Mutating a minibinder against an IucA/IucC-like protein

The target is an aerobactin siderophore biosynthesis IucA/IucC-like C-terminal domain-containing protein from Paenisporosarcina.

Target sequence: MKDSLKQLSVFVDDDRQTVMTLGEAHTAHGINRILQTVRDITDAPTDAVAASVFFRRIGFLLAAQFNTIAVHKQVFAGPLNHIGIIQDDYTIKFTVPSEGYIKVQDEEQALRFILDTYGHPLVEFFSQHAKIPKLILWENIWGYVIWVYSQLIQDDITAASTNLEFLLLESTWKPQMRRSPFKQFLQNQSALDAMKDYKRVTCCLLKEMPNTNRCSYCPHAD

Starting binder sequence: MTNAEKVRKLVEEFKSLKTEKEIARFLEENAVDILFLVQFAKDFSDVDEEDKKILREMKNSILS

Here is the predicted structure of the unmutated complex.
Amino acid sequence: MKDSLKQLSVFVDDDRQTVMTLGEAHTAHGINRILQTVRDITDAPTDAVAASVFFRRIGFLLAAQFNTIAVHKQVFAGPLNHIGIIQDDYTIKFTVPSEGYIKVQDEEQALRFILDTYGHPLVEFFSQHAKIPKLILWENIWGYVIWVYSQLIQDDITAASTNLEFLLLESTWKPQMRRSPFKQFLQNQSALDAMKDYKRVTCCLLKEMPNTNRCSYCPHAD
Amino acid sequence: MTNAEKVRKLVEEFKSLKTEKEIARFLEENAVDILFLVQFAKDFSDVDEEDKKILREMKNSILS
Repeated sequence: MKDSLKQLSVFVDDDRQTVMTLGEAHTAHGINRILQTVRDITDAPTDAVAASVFFRRIGFLLAAQFNTIAVHKQVFAGPLNHIGIIQDDYTIKFTVPSEGYIKVQDEEQALRFILDTYGHPLVEFFSQHAKIPKLILWENIWGYVIWVYSQLIQDDITAASTNLEFLLLESTWKPQMRRSPFKQFLQNQSALDAMKDYKRVTCCLLKEMPNTNRCSYCPHAD
Repeated sequence: MTNAEKVRKLVEEFKSLKTEKEIARFLEENAVDILFLVQFAKDFSDVDEEDKKILREMKNSILS
């Protein structure tokens, strides 16, 4: 399991120095510090752009959880305060303690737990603080989620299709959202078709980065 | 744009970058495309093997 998490950019029991925990980043003081850290290493011009960049790395963290549910029948159930944030040169990465992993008895309950504990709380807090739409942050997560599920579906992992279908249900996202953002981003495609020509519904704000071209999957790319 | 054209464009831009900061930014900005294109790279008969190798190196750098 440690090797599969590393292949999703999640590091188990890593001893590198942390900037702070995700629990600390989920405070008024900590969010200012982590957004400034991201601005410093990436030259992001605003908190909104910095939050967008940060949630690309949050996307790996959440996609890794969906992978371990489908493949290993395990889920990280520790608090946000146990998830360490590492600055590694010009990027952000996450470390998790191995003792936080528990066996999954009910995959639907585990999927909702990930959304309720790590998804919605982080998305809502950063969206409000950084003045960036929640849907942009959810789509930054979605890119890695659909990449993981498309690979598992290609590898005939039966749980992958079932788990993805559950994440497309509106009831899975209530009461925090009226509709599944993942269903919106999938646009009635199969997972494999979505992978073949990935396009975003929302703008990821990367056009606001210094010396950058618009990304190839931006909805406003010409 | 075809996936083969996307691979060639990504590889060409990657090779033009001069600093580690520029490389990290480029990889972060294009991570989802790189990951998807690596997933399908074995099916791209019109992309040379050197470009496929560079694309896989980009993926490994994103994840490490």

Every structure and outcome here is a computed prediction, assessed at the interface rather than measured.

Q: Round 1 mutates the starting binder, our baseline, from E to F at position 28 and F to Y at position 40. What happens?

A: The pair is predicted to be severely damaging. In the baseline's second helix, E28 forms a salt bridge with target R57, and F40 rests against target M195 and K196. The variant cannot be placed reliably, so its contacts are unknown and neither mutation can be blamed alone.

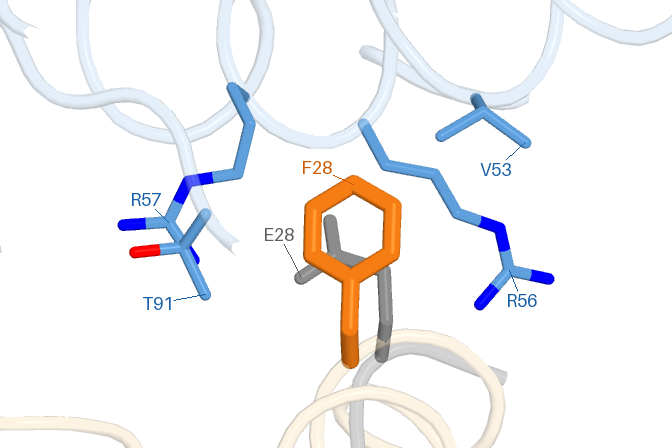
E to F at position 28 near target R56 and R57, with the old side chain gray, the new orange and target residues blue. Only one of the repeated predictions is pictured each time, with dashes for its possible hydrogen bonds; the description keeps to bonds found in a majority of the models.

Q: Round 2 tries K to I at position 21 and A to I at position 24. How does it fare?

A: Predicted affinity decreases sharply. Both isoleucines lie against target Y90, which binder A24 only grazed, but the salt bridge from K21 to target D43 disappears, as does that from E28 to target R57. Hydrophobic contact seems a poor substitute for these charge pairs.

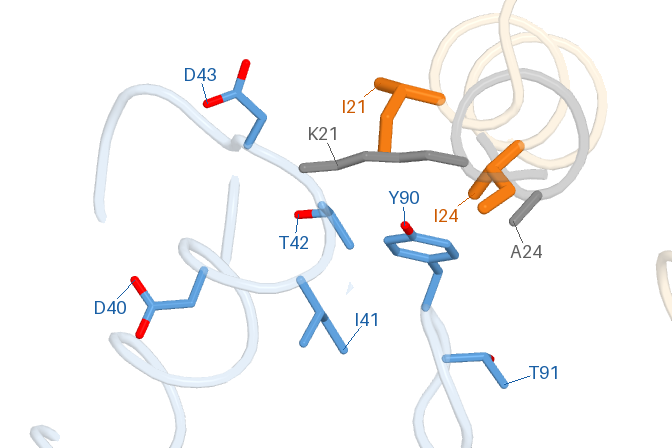
K to I at position 21 and A to I at position 24, near target D43 and Y90.

Q: What does K to L at position 21 do alone in round 3?

A: It is predicted to weaken binding greatly. Leucine still touches target Y90 but cannot pair with target D43. Both hydrophobic replacements share that loss, suggesting that the positive charge matters.

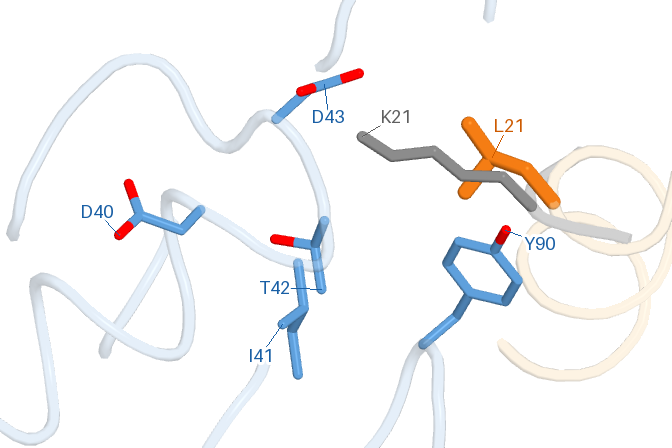
K to L at position 21, near target D43 and Y90.

Q: Round 4 makes L to K at position 35. What follows?

A: This is predicted to destabilize the complex severely. Binder L35 nestles among target F60, Y144 and W147. No dependable binding arrangement emerges for lysine, probably because burying a charge among these aromatic rings is costly.

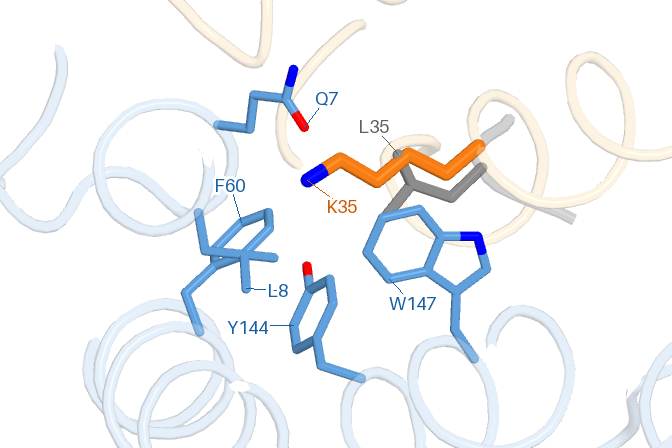
L to K at position 35, near target F60, Y144 and W147.

Q: Round 5 combines E to A at position 29 with F to H at position 36. How does it compare?

A: It scores above the baseline, and both mutations carry forward. Position 29 gives up contact with target L206 and T212 but keeps its backbone hydrogen bond to target Y217. Where F36 lay against target W147, M195 and Y198, histidine hydrogen bonds to the backbone of target M195 and K196. A ring with polar atoms may suit this site, although neither mutation is tested alone.

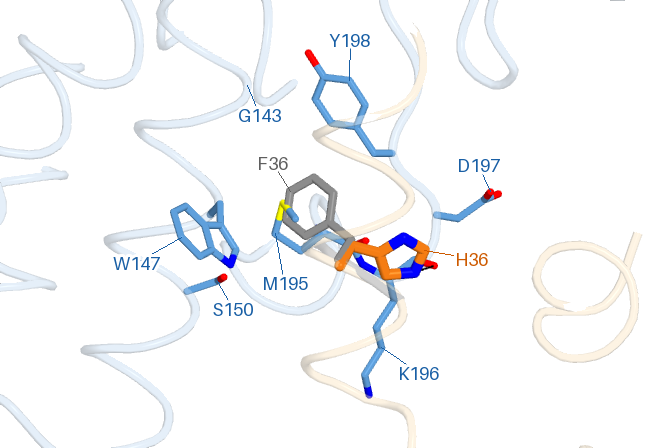
F to H at position 36, near target W147, M195 and K196.

Q: What about A to K at position 24 with A to M at position 31, in round 6?

A: Predicted affinity decreases. Position 24 stays against target Y90, while position 31 trades target Y144 for R56, R57 and F60. Binder K21 also loses its hold on target D40, I41 and T42, so the longer side chains may shift the helix.

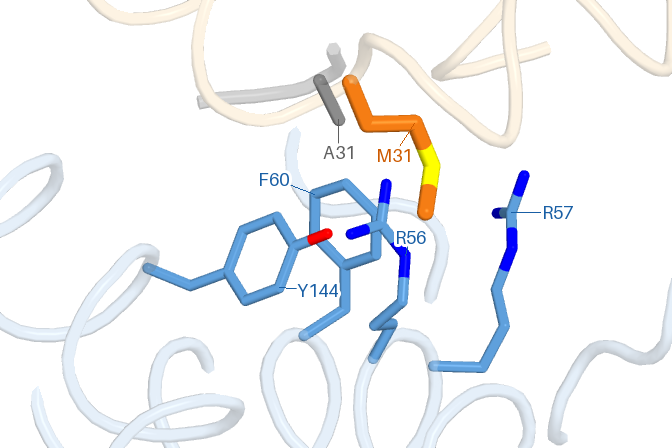
A to M at position 31, near target R56, R57, F60 and Y144.

Q: Round 7 introduces Q to F at position 39. What is the effect?

A: The mutation is predicted to strengthen binding and joins the baseline. Glutamine hydrogen bonded to target S150 and Q154; phenylalanine spreads across target S150, Q151, Q154, L192 and M195. The broader nonpolar contact apparently outweighs the lost hydrogen bonds, including those from binder H36 to target M195 and K196.

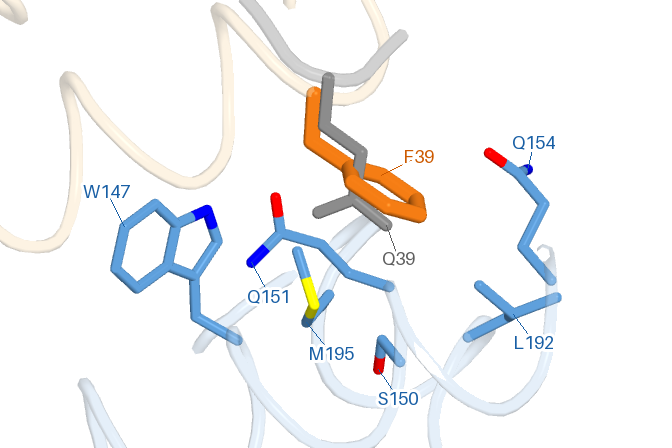
Q to F at position 39, near target Q154, L192 and M195.

Q: Round 8 makes E to L at position 13, R to P at position 25, L to K at position 35 and L to K at position 63. What results?

A: The set scores far below the baseline, with no trustworthy placement. Previously, E13 hydrogen bonded to target N213, R25 paired with target D43, and both leucines touched target F60 and W147. The position 35 mutation could suffice, given round 4, and proline may also disrupt the helix.

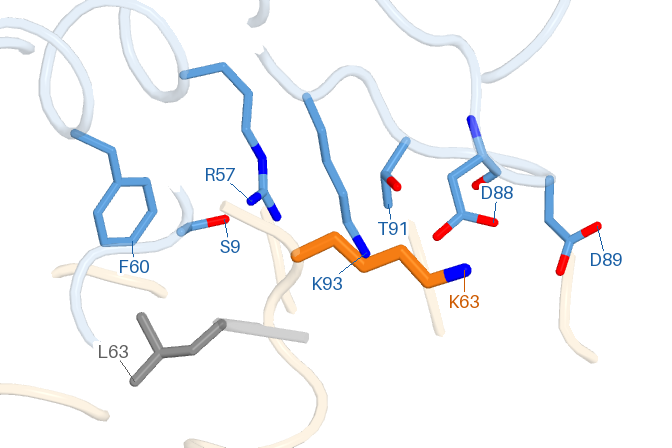
L to K at position 63, overlaid on the baseline's pose near target S9 and F60.

Q: In round 9, how does E to L at position 28 fare?

A: It is predicted to be highly damaging. Leucine retains contact with target V53 and R57 but loses the salt bridge to the latter, and backbone hydrogen bonds elsewhere also break. Together with round 1, this suggests that the position needs its negative charge.

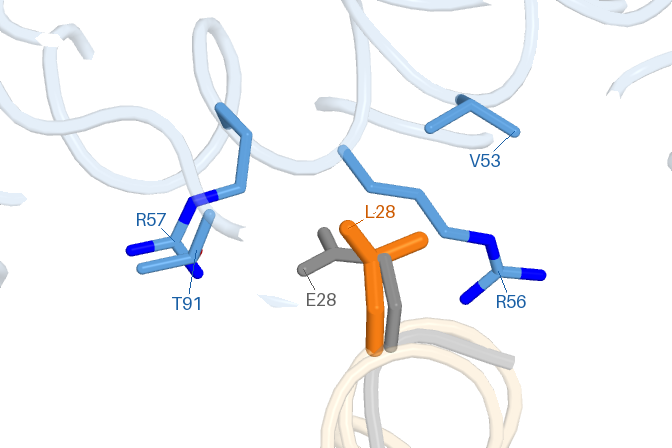
E to L at position 28, near target V53 and R57.

Q: Round 10 tests D to A at position 33. What changes?

A: Predicted affinity is about the same, and the baseline stands. Alanine loses the hydrogen bond to target S216 but still touches target Y217, so that bond appears dispensable.

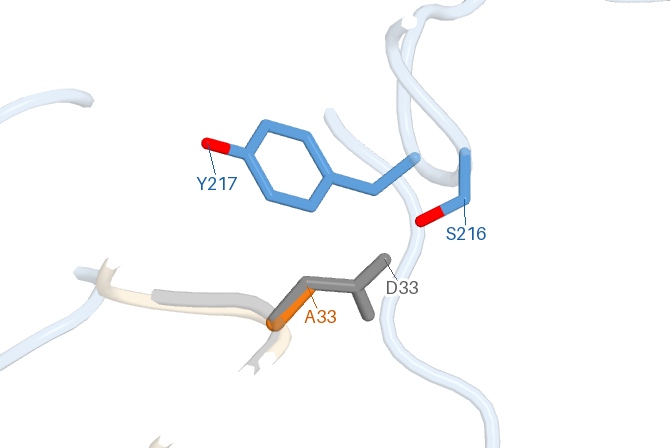
D to A at position 33, near target S216 and Y217.

Q: What comes of R to I at position 25 in round 11?

A: It is predicted to weaken binding. Isoleucine still meets target T42 and M209, but lacks arginine's salt bridge to target D43 and its hydrogen bonds to the backbone of target T42 and P210. Those polar losses are the likely cost.

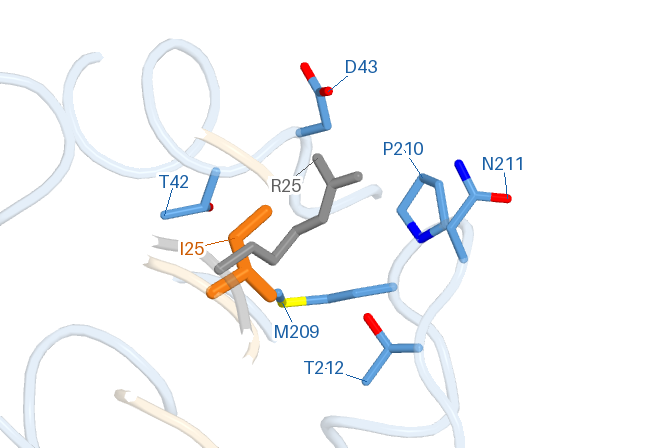
R to I at position 25, near target T42, D43 and P210.

Q: Round 12 tries A to S at position 31. How does it compare?

A: It is predicted to be tolerated, without displacing the baseline. Serine turns simple contact with target Y144 into a hydrogen bond, perhaps only repaying the cost of removing its hydroxyl from water.

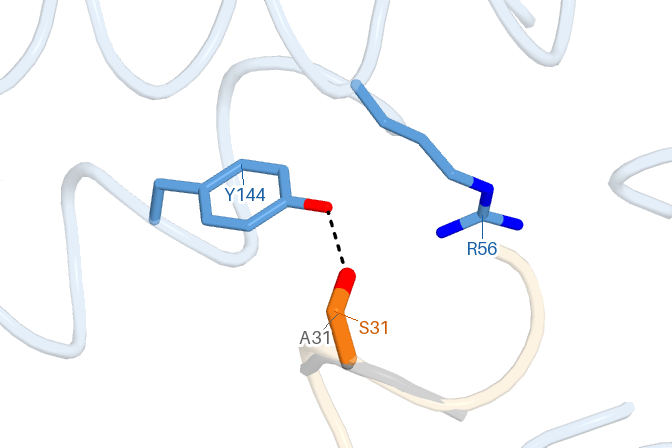
A to S at position 31, near target R56 and Y144.

Q: Round 13 makes K to L at position 6, in the first helix. What happens?

A: Predicted affinity decreases steeply. Lysine rests against target S216, which leucine scarcely reaches, and binder L35 loses contact with target F60. These modest changes do not readily explain so large a drop.

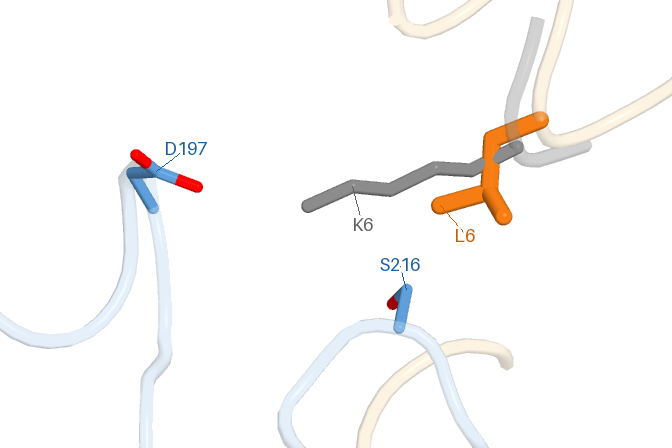
K to L at position 6, near target D197 and S216.

Q: Round 14 combines A to P at position 4, K to L at position 6, A to S at position 31 and D to A at position 33. What is the outcome?

A: The combination is predicted to be advantageous and becomes the baseline. Position 4 makes no consistent target contact before or after. Binder L6 now reaches target S216, while binder S31 and A33 behave as they did singly. Since the separately tested mutations were neutral or damaging, context evidently matters. Proline might adjust the start of the first helix, but it is never isolated, and the contacts leave the gain unexplained.

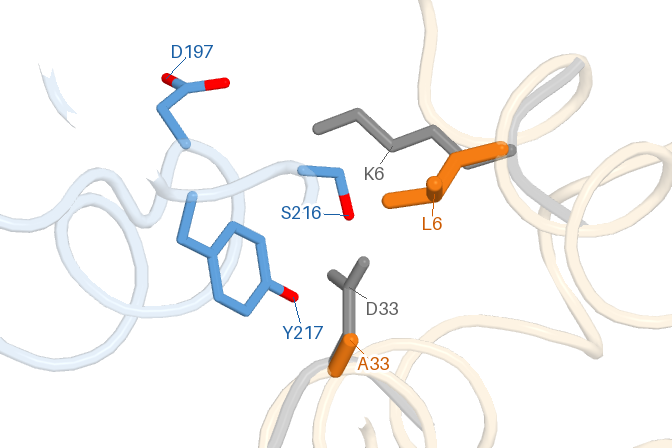
D to A at position 33 and K to L at position 6, near target D197, S216 and Y217.

Q: What does the reversal A to D at position 33 do in round 15?

A: It scores about level with the baseline, so alanine stays. Contact with target Y217 persists and the hydrogen bond to target S216 returns, again with little apparent value.

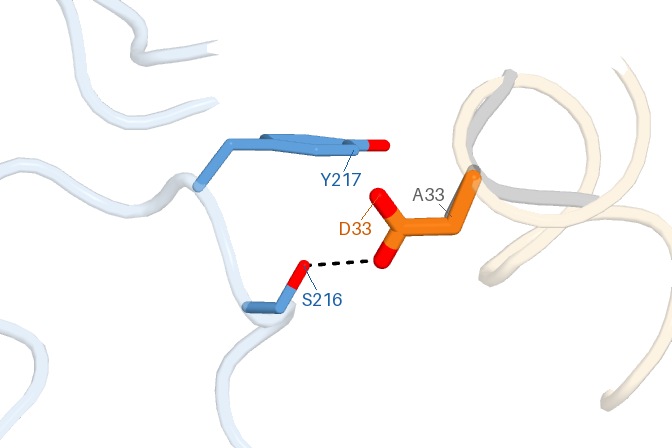
A to D at position 33, near target S216 and Y217.

Q: Round 16 makes A to K at position 24, R to K at position 25, F to L at position 40 and L to V at position 63. How does it fare?

A: The set is predicted to be tolerated, with no clear gain, and is not kept. Binder K24 touches target T91 as well as Y90, and binder K25 loses arginine's hydrogen bonds but preserves the salt bridge to target D43. Position 40 keeps target K196 but loses M195, while position 63 still meets target Q7 and F60. Conserving charge and hydrophobic character may be enough.

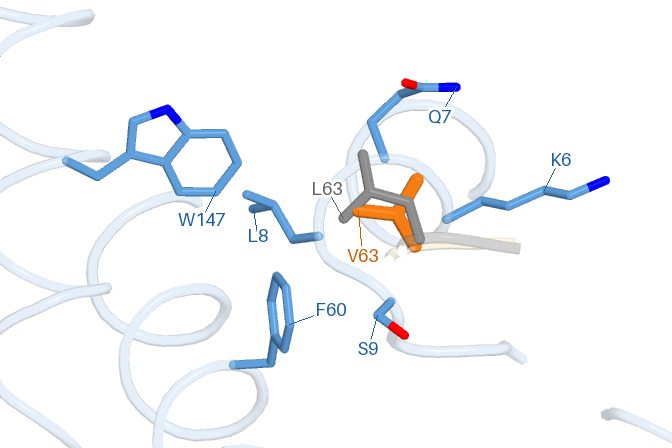
L to V at position 63, near target Q7, S9 and F60.

The best design is that of round 14, predicted to bind far more strongly than the start. Its new residues are P4, L6, A29, S31, A33, H36 and F39.

Final binder sequence: MTNPELVRKLVEEFKSLKTEKEIARFLEANSVAILHLVFFAKDFSDVDEEDKKILREMKNSILS

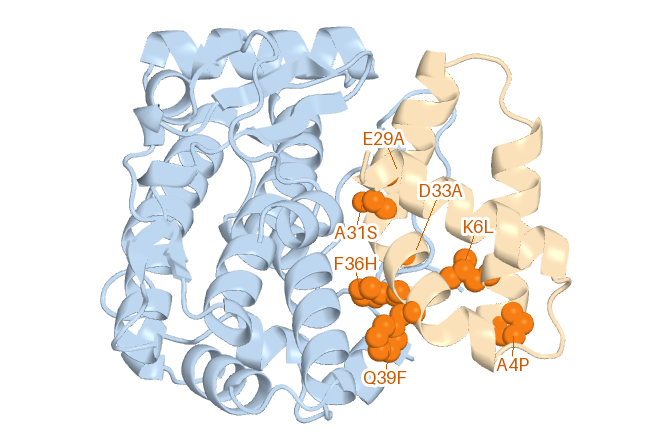
The final complex, with the target pale blue, the binder pale orange and side chains that differ from the start as orange spheres.

The predictions favor an interface carried mainly by the binder's second helix, with positive side chains at positions 21 and 25 facing target D43 and a negative one at 28 facing target R57. Farther along, they favor leucine at 35 among target F60, Y144 and W147, and phenylalanine at 39 reaching target L192 and M195. Histidine at 36, which ends up hydrogen bonded to the backbone of target G143, is favored together with alanine at 29.

Binder position 31 accepts alanine or serine, 33 accepts alanine or aspartate, and 40 and 63 tolerate smaller hydrophobic residues in the combination tried. The predictions argue against replacing the charges at 21, 25 or 28 with hydrophobic groups, burying lysine at 35, or introducing leucine at 6 on its own.